Target: cupin domain-containing protein from Haloferax (possibly one domain of it): MSYTKANYREVDELGGGLHFMRDVLETERLGFTVLECDPNWTGKAHDHAEEDHEEVYFLVSGDATLVVEGEKIPLETGDAVRVSPEDTRQFRNGDTESFVVVAGSP
Starting binder, a nanobody numbered sequentially along the chain: QVQLQESGGGLVEAGGSLRLSCLGSGLISSFVAIGWFRQAPGKEREFVASILVGNGRTNYADSVKGRFTISRDNAKNTVYLQMSSLKPEDTAVYYCAGFRITGEAVWGQGTQVTVSS

This is the structural model for those sequences.
């Protein structure tokens, strides 16, 4: 039997609301991150074409917009968005804290 | 390919100062955070300082608070670690690392800092 369990609240090495579960869970083929996103935080627009990373953004709570190739996709609690590696994405948080899960592969 | 290169390490007397630099190339905009870590001989790598790419928020290990300052120059694609009041316990290889939202990290090769008493 092989499993690894961790609580995201205890994975806060970098601070800033970034809880990278990949290393503590010892995943080999996927990333899994819990993001407690500051109000009004805006990430940089970027893609993952060279890394060939597919990503899913899942809004657990809060208010945010994901911009994909210039299209603004408003997110409500429970929404999930898959983004292909080559597509430019930018995450834009609303005016309150948001709780976001991001999973990706490889 | 994104690559990170540290520089600025060396030998310094206790109480002295050094500034480390981390120069990025490639798709550095894909990072959500950039940090400094260190590893002394026979010890595990430990966190030193980080800076969030989106809003510039910084975080520090308790052992370096008030002595070290992380900053960045977006125009030069460079992150700095200003170290002051250095102690022999700060002797280590210092690494910079960039983290993508999924937790994938890109590590530099490291730069040696040696603090003599």
């Amino acid at each position: 039997m092989s499993y690894t369990k961790a609580n995201y609240r205890e994975v806060d090495e970098l601070g800033g609301g970034l809880h990278f579960m990949r290393d503590v869970l010892e995943t080999e083929r996927l990333g899994f991150t819990v993001l407690e996103c500051d109000p009004n935080w805006t990430g940089k627009a970027h893609d993952h074409a060279e890394e060939d990373h597919e990503e899913v953004y899942f809004l657990v709570s809060g208010d945010a917009t994901l911009v994909v190739e210039g299209e603004k996709i408003p997110l409500e609690t429970g929404d999930a968005v898959r983004v292909s590696p080559e597509d430019t994405r930018q995450f834009r948080n609303g005016d309150t804290e948001s709780f976001v899960v991001v999973a990706g592969s490889p | 390919q994104v690559q990170l290169q540290e520089s600025g390490g060396g030998l310094v007397e206790a109480g002295g100062s050094l500034r480390l630099s981390c120069l990025g190339s490639g798709l550095i905009s894909s990072f959500v955070a950039i940090g400094w870590f260190r590893q002394a001989p026979g010890k595990e790598r430990e966190f030193v300082a980080s800076i969030l790419v989106g809003n510039g928020r910084t975080n520090y290990a308790d052992s370096v608070k008030g002595r070290f300052t992380i900053s960045r120059d977006n125009a030069k694609n460079t992150v700095y670690l200003q170290m002051s009041s250095l102690k022999p316990e700060d002797t280590a290889v210092y690494y910079c690392a960039g983290f993508r939202i999924t937790g994938e990290a890109v590590w530099g090769q490291g730069t040696q800092v040696t603090v003599s008493s």

Every structure and every outcome below was computed, the outcomes from scores of the modelled interface, and none was measured at the bench.

## Step 1: I101K

The first swap was in CDR3, where the binder's Ile101 became lysine. Ile101 had rested against the target's Val102, a strand residue, while its backbone hydrogen-bonded to the target's Thr33.

Logged for I101K: binder likely much looser than the running best, by prediction. The starting design was kept. The model could not place the lysine complex with confidence, so there were no new contacts to read. A likely reason is that a charged side chain suits the greasy surface of Val102 poorly.

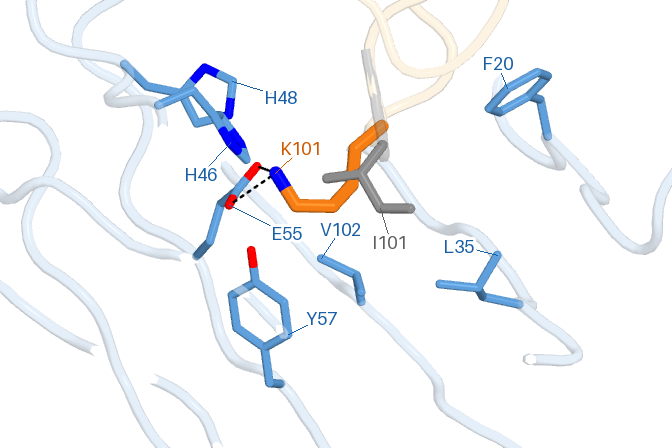
Close-up of I101K, with the old side chain in gray, the new one in orange and the target's residues in blue, including Val102, Phe20 and Thr33's neighbors on the strands such as Glu55. Each close-up shows one of several predicted models, with close polar atoms joined by dashes; the text follows the consensus of the predictions, so the two can differ.

## Step 2: S29A

Next came CDR1, where the binder's Ser29 sat against the target's Lys44, a loop residue. The swap to alanine removed only a hydroxyl.

Swapping in S29A was predicted to leave an equally good binder of the target. The starting design stayed the running best. Ala29 kept the same contact with Lys44, which suggests that the hydroxyl had been doing little there.

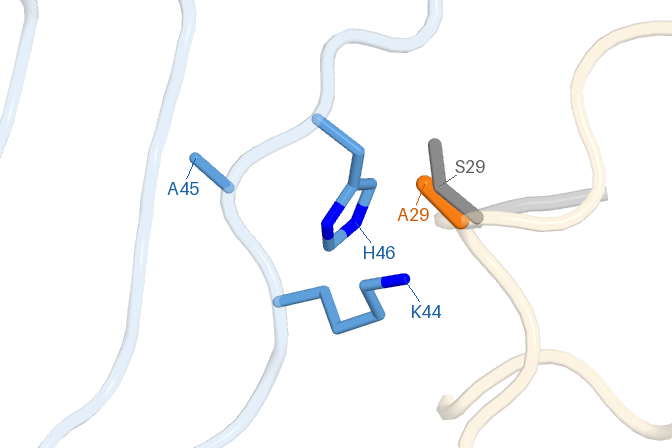
Close-up of S29A beside the target's Lys44, Ala45 and His46.

## Step 3: S50Y

In CDR2, the binder's Ser50 was small and lay against the target's Leu14, with its side chain hydrogen-bonded to that residue's backbone. The swap put a tyrosine in its place.

With S50Y introduced, the predicted verdict for binding was impairment, and the swap was dropped. Tyr50 hydrogen-bonded to the backbone of Leu14 and Gly16 and also touched Gly15. Meanwhile the binder's Phe37 and Phe47 lost their contacts with Leu14, and its Leu52 lost Leu18. The larger side chain probably disturbed its greasy neighbors by more than its own new contacts repaid.

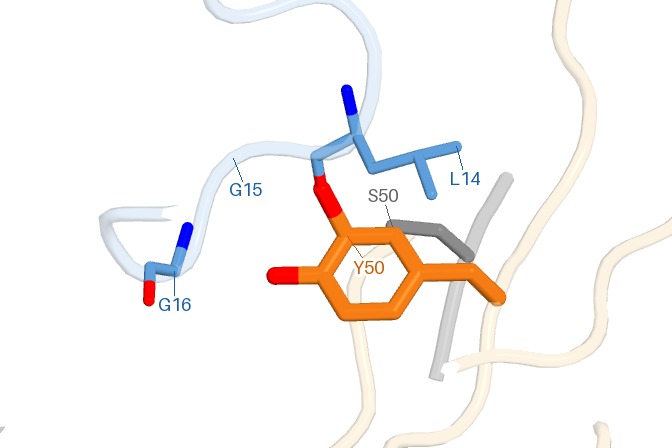
Close-up of S50Y beside the target's Leu14, Gly15 and Gly16.

## Step 4: F99L

The binder's Phe99, in CDR3, lay against two greasy target residues, Leu14 and Phe20. The swap to leucine kept the position greasy but gave up the aromatic ring.

Logged for F99L: binder likely looser than the running best, by prediction. The starting design was kept. Leu99 still touched both Leu14 and Phe20, so the contact list alone did not show the difference. The loss of the broad, flat ring is a plausible reason.

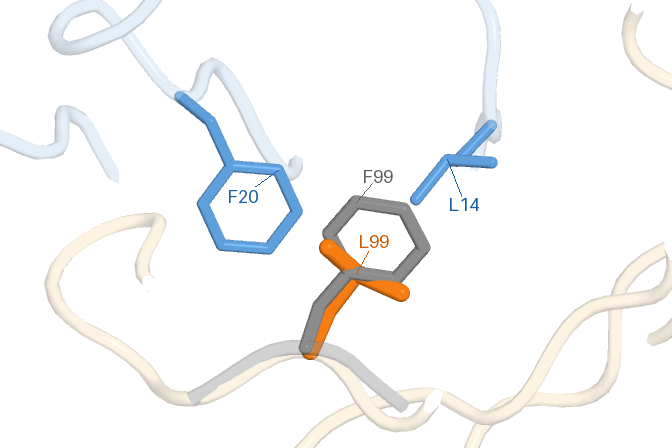
Close-up of F99L beside the target's Leu14 and Phe20.

## Step 5: R57K

The binder's Arg57, in CDR2, formed a salt bridge with the target's Asp38 and lay against Gly16. The swap to lysine kept the positive charge.

Swapping in R57K was predicted to leave an equally good binder of the target, so the running best did not change. Lys57 had only a marginal contact with Asp38, while the binder's Arg100 picked up His48. The original salt bridge may have contributed little overall, though the contacts do not settle the matter.

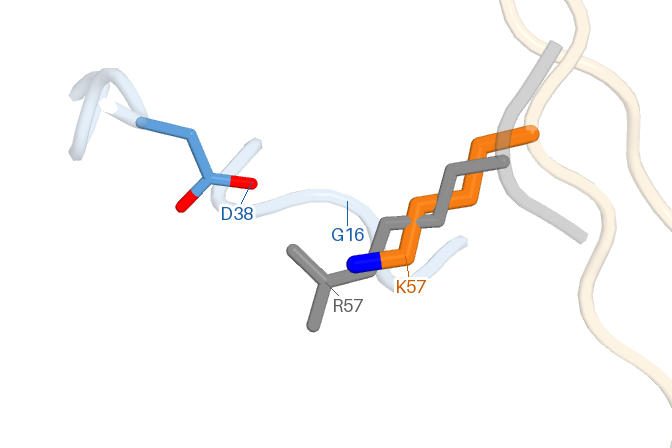
Close-up of R57K beside the target's Gly16 and Asp38.

## Step 6: E104F

Near the end of CDR3, the binder's Glu104 hydrogen-bonded to the target's His53. The swap replaced this acid with a large aromatic residue.

With E104F introduced, the predicted verdict for binding was no change, and the starting design stayed in place. Phe104 turned to a different set of target residues: Arg22, Arg29, Leu30, Gly31, Ser105 and Pro106. The binder's Thr102 gained backbone hydrogen bonds to Phe32 and Thr33, and its Asn59 gained one to the backbone of Glu13. Against that, Ser30 lost His46, Phe37 lost Leu14 and Leu52 lost Leu18. Gains and losses seem to have roughly cancelled.

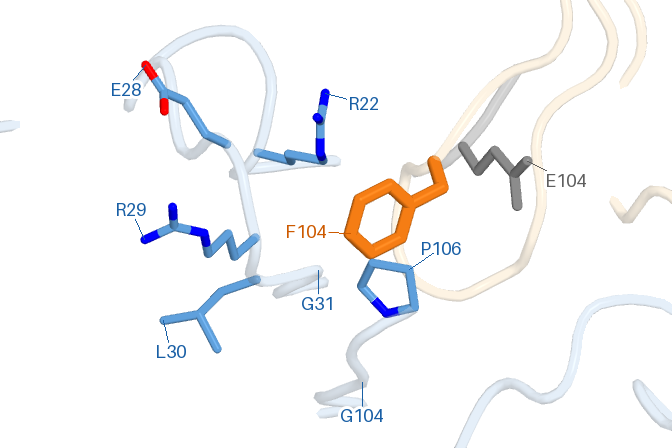
Close-up of E104F beside target residues including Arg22, Arg29, Leu30, Gly31 and Pro106.

## Step 7: S29D

This step returned to the binder's Ser29, still against the target's Lys44, and swapped in aspartate.

Logged for S29D: binder likely tighter than the running best, by prediction. The swap was carried forward, and S29D became the new running best. Asp29 touched Lys44 just as serine had, and the binder's Arg100 gained a contact with His48. The likely reason is charge: a negative side chain now sat near a positive one, although the model showed no formal salt bridge.

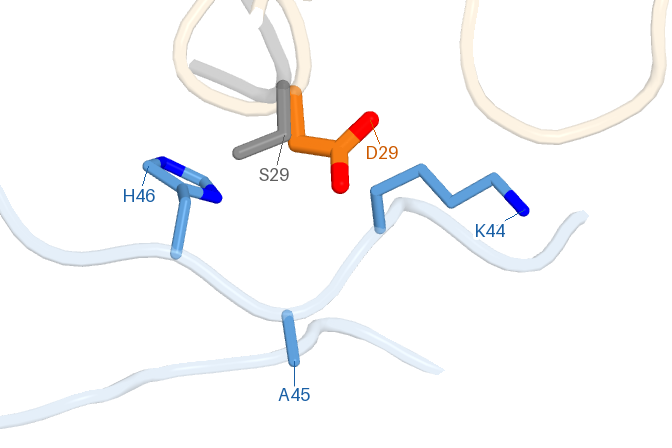
Close-up of S29D beside the target's Lys44, Ala45 and His46.

## Step 8: S30R

With Asp29 in place, the next swap was at its CDR1 neighbor. The binder's Ser30 had lain against the target's His46, and arginine replaced it.

Swapping in S30R was predicted to leave a weaker binder of the target, so the running best kept Ser30. Arg30 formed salt bridges with Asp47 and Glu51 and hydrogen-bonded to the backbone of Asp47. Elsewhere, the binder's Val53 lost Lys44 and its Arg100 lost His48. The new charge pairs apparently did not make up for this, but the contacts explain the result only in part.

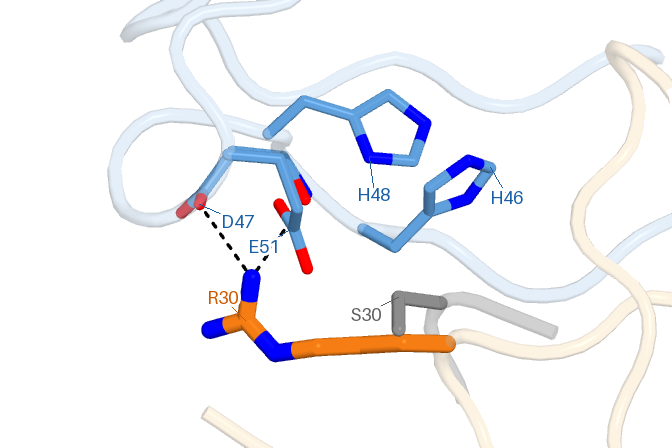
Close-up of S30R beside the target's His46, Asp47, His48 and Glu51.

## Step 9: S50Y

The tyrosine swap at position 50 was tried again, now alongside Asp29. Ser50 still touched Leu14 and hydrogen-bonded to its backbone.

With S50Y introduced, the predicted verdict for binding was impairment, and Ser50 was kept. Tyr50 touched Leu14 and Gly15 and hydrogen-bonded to the backbone of Gly15. The binder's Thr102 gained Gly31, but Phe47 lost Glu13 and Leu52 again lost Leu18. Size remains the likeliest problem, as crowding would fit both backgrounds.

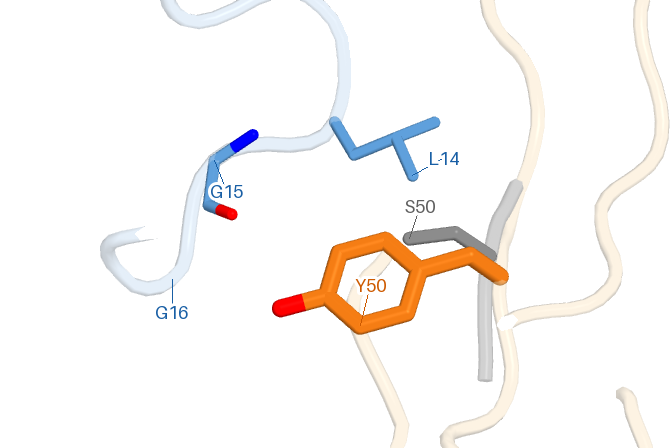
Close-up of S50Y, tried in the design carrying Asp29, beside the target's Leu14, Gly15 and Gly16.

## Step 10: E104F

Position 104 was also revisited with Asp29 present. Glu104 touched the target's His53 and hydrogen-bonded to it, and phenylalanine was swapped in.

Logged for E104F: binder likely on par with the running best, by prediction. The running best was unchanged. Phe104 reached the same group as before, from Arg22 to Pro106. The binder's Arg100 gained His53, and Thr102 gained Gly31 and a backbone bond to Phe32, while Leu52 lost Leu18 and Asn59 lost its bond to the backbone of Leu14. Once more, the exchange looked about even.

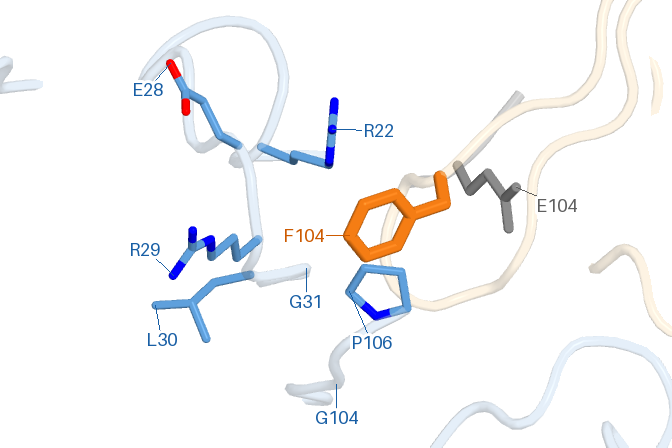
Close-up of E104F, tried in the design carrying Asp29, beside target residues including Arg22, Arg29, Leu30, Gly31 and Pro106.

## Step 11: F99I

The binder's Phe99, still against Leu14 and Phe20, was swapped for isoleucine, another greasy residue without a ring.

Swapping in F99I was predicted to leave a weaker binder of the target, and Phe99 was kept. Ile99 touched the same two residues. The binder's Asn59 gained a contact with Leu14 as Phe37 lost one. As with leucine, the missing aromatic ring is the likely cause.

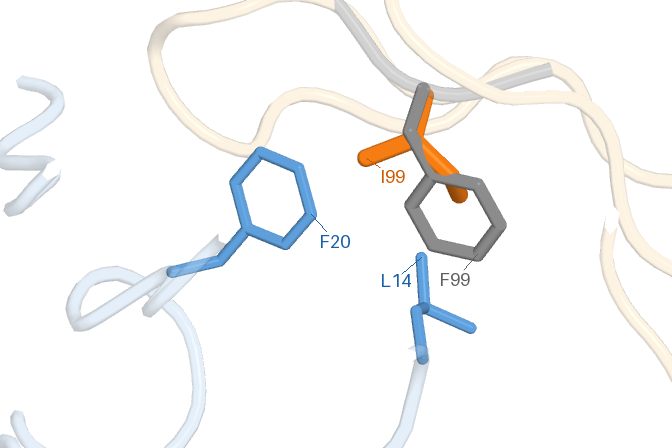
Close-up of F99I beside the target's Leu14 and Phe20.

## Step 12: D29G

This swap took the binder's Asp29, which sat against Lys44, to glycine, removing the whole side chain.

With D29G introduced, the predicted verdict for binding was impairment, and Asp29 stayed. Gly29 made only slight contact with Lys44 and His46. The binder's Asn55 gained a hydrogen bond to Asp38 and its Asn59 gained Gly15, while Val32 lost Trp41. Losing the negative charge near Lys44 probably mattered most.

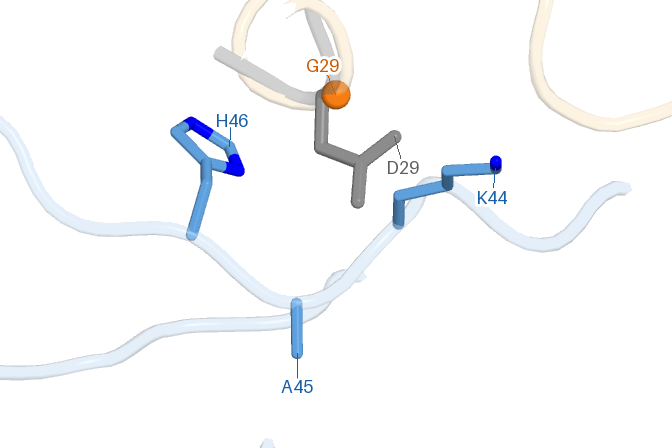
Close-up of D29G beside the target's Lys44, Ala45 and His46.

## Step 13: F99Y

At position 99, the binder's phenylalanine was now swapped for tyrosine, which keeps the ring and adds a hydroxyl. Phe99 still faced Leu14 and Phe20.

Logged for F99Y: binder likely on par with the running best, by prediction. Phe99 was retained. Tyr99 touched the same two target residues, consistent with the ring being what this spot needs.

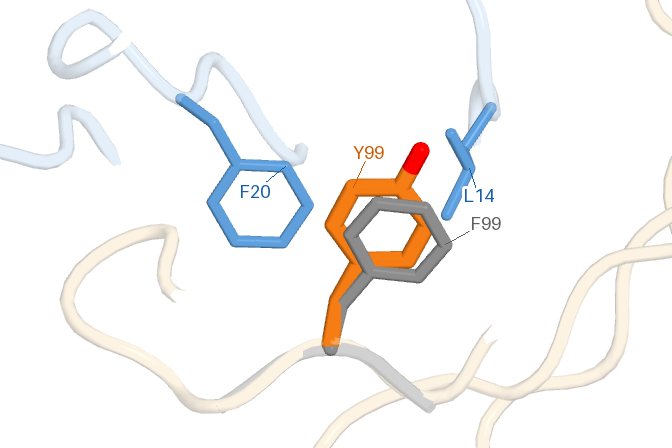
Close-up of F99Y beside the target's Leu14 and Phe20.

## Step 14: V32Y

The binder's Val32, in CDR1, was a compact greasy residue touching the target's Leu18, Phe20 and Trp41. Tyrosine was swapped in.

Swapping in V32Y was predicted to leave a far weaker binder of the target, and Val32 was kept. Tyr32 touched Leu18, Leu35 and Trp41 but no longer Phe20. The binder's Asn55, Arg57 and Asn59 gained contacts, whereas Val53 lost Lys44 and Arg100 lost His48. The site probably has too little room for so large a side chain.

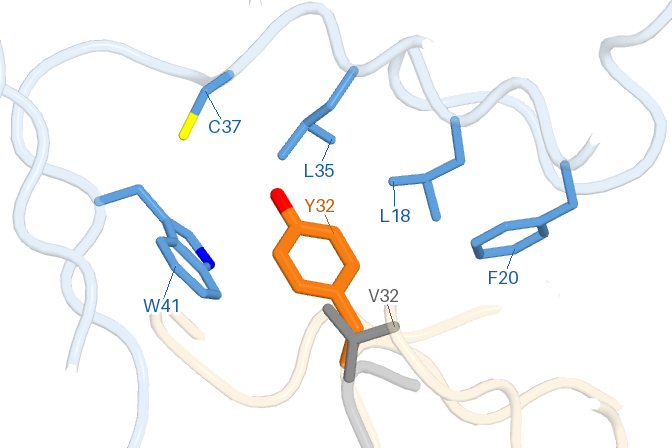
Close-up of V32Y beside target residues including Leu18, Phe20, Leu35 and Trp41.

## Step 15: T102N

In CDR3, the binder's Thr102 lay against the target's Glu55. The swap to asparagine kept the side chain small and polar.

With T102N introduced, the predicted verdict for binding was no change, and Thr102 was kept. Asn102 hydrogen-bonded to His53 and to the backbone of Pro106. The contacts do not explain why these extra bonds brought no predicted gain.

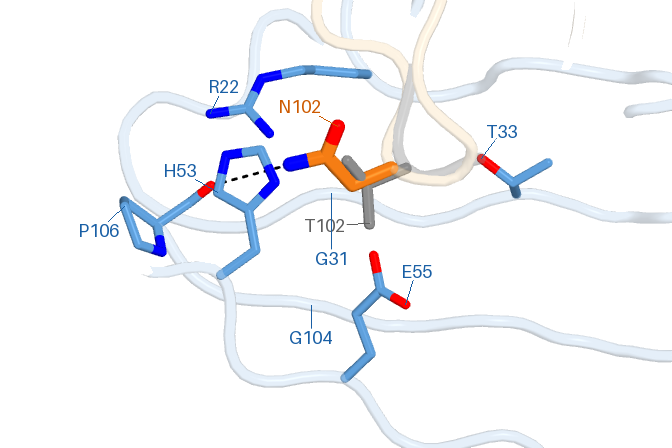
Close-up of T102N beside target residues including His53, Glu55, Gly104 and Pro106.

## Step 16: R100W

The binder's Arg100, in CDR3, touched the target's His48 and Glu51 and formed a salt bridge with Glu51. Tryptophan was swapped in.

Logged for R100W: binder likely tighter than the running best, by prediction. The swap was carried forward alongside S29D. Trp100 kept His48 and Glu51 in contact and added His53, and the binder's Asn59 gained Leu14. Val32 lost Trp41 and Thr102 lost Glu55. The broad aromatic surface against the two histidines probably outweighed the lost salt bridge.

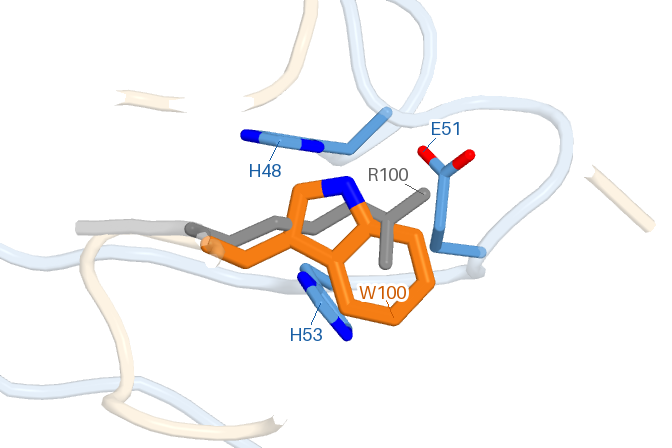
Close-up of R100W beside the target's His48, Glu51 and His53.

## Final design

The overall best was the last running best, the starting nanobody with S29D and R100W. It was predicted to bind better than the start, and its modelled interface carried moderate confidence.

Final binder: QVQLQESGGGLVEAGGSLRLSCLGSGLIDSFVAIGWFRQAPGKEREFVASILVGNGRTNYADSVKGRFTISRDNAKNTVYLQMSSLKPEDTAVYYCAGFWITGEAVWGQGTQVTVSS

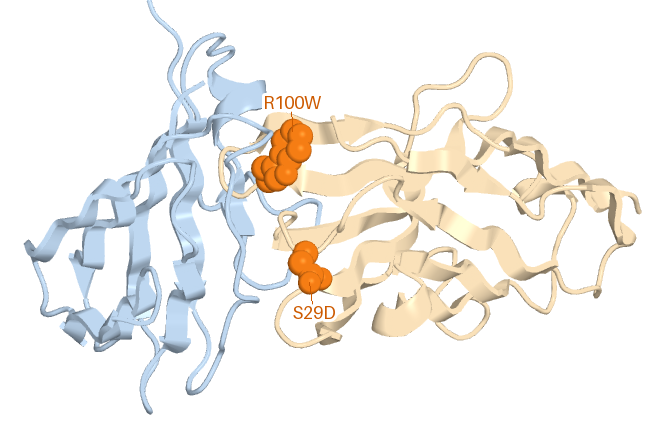
The whole final complex, with the target in pale blue, the binder in pale orange, and the side chains that differ from the start, Asp29 and Trp100, as orange spheres.

## What this target wants from a binder

The predictions favor a greasy center with a few well-chosen contacts around it. Position 99 needs an aromatic ring against Leu14 and Phe20: phenylalanine and tyrosine were level, while leucine and isoleucine fell behind. Position 32 favors compact valine over tyrosine, and position 50 favors small serine over tyrosine in both backgrounds. Position 101 should stay greasy beside Val102, and lysine there is best avoided.

Near Lys44, position 29 favors a negative charge: aspartate was predicted better than serine, which was level with alanine, and glycine was worse than aspartate. Position 100 favors tryptophan beside His48 and His53, though this was tested only with Asp29 present. Position 30 favors serine; arginine there was predicted worse despite its new salt bridges, a caution against counting charge pairs alone.

Positions 57, 102 and 104 look tolerant, since the single replacement tried at each was predicted to be about neutral. Phe37, Phe47, Leu52 and Asn59 also touch the target, but they were never varied, so their needs remain open.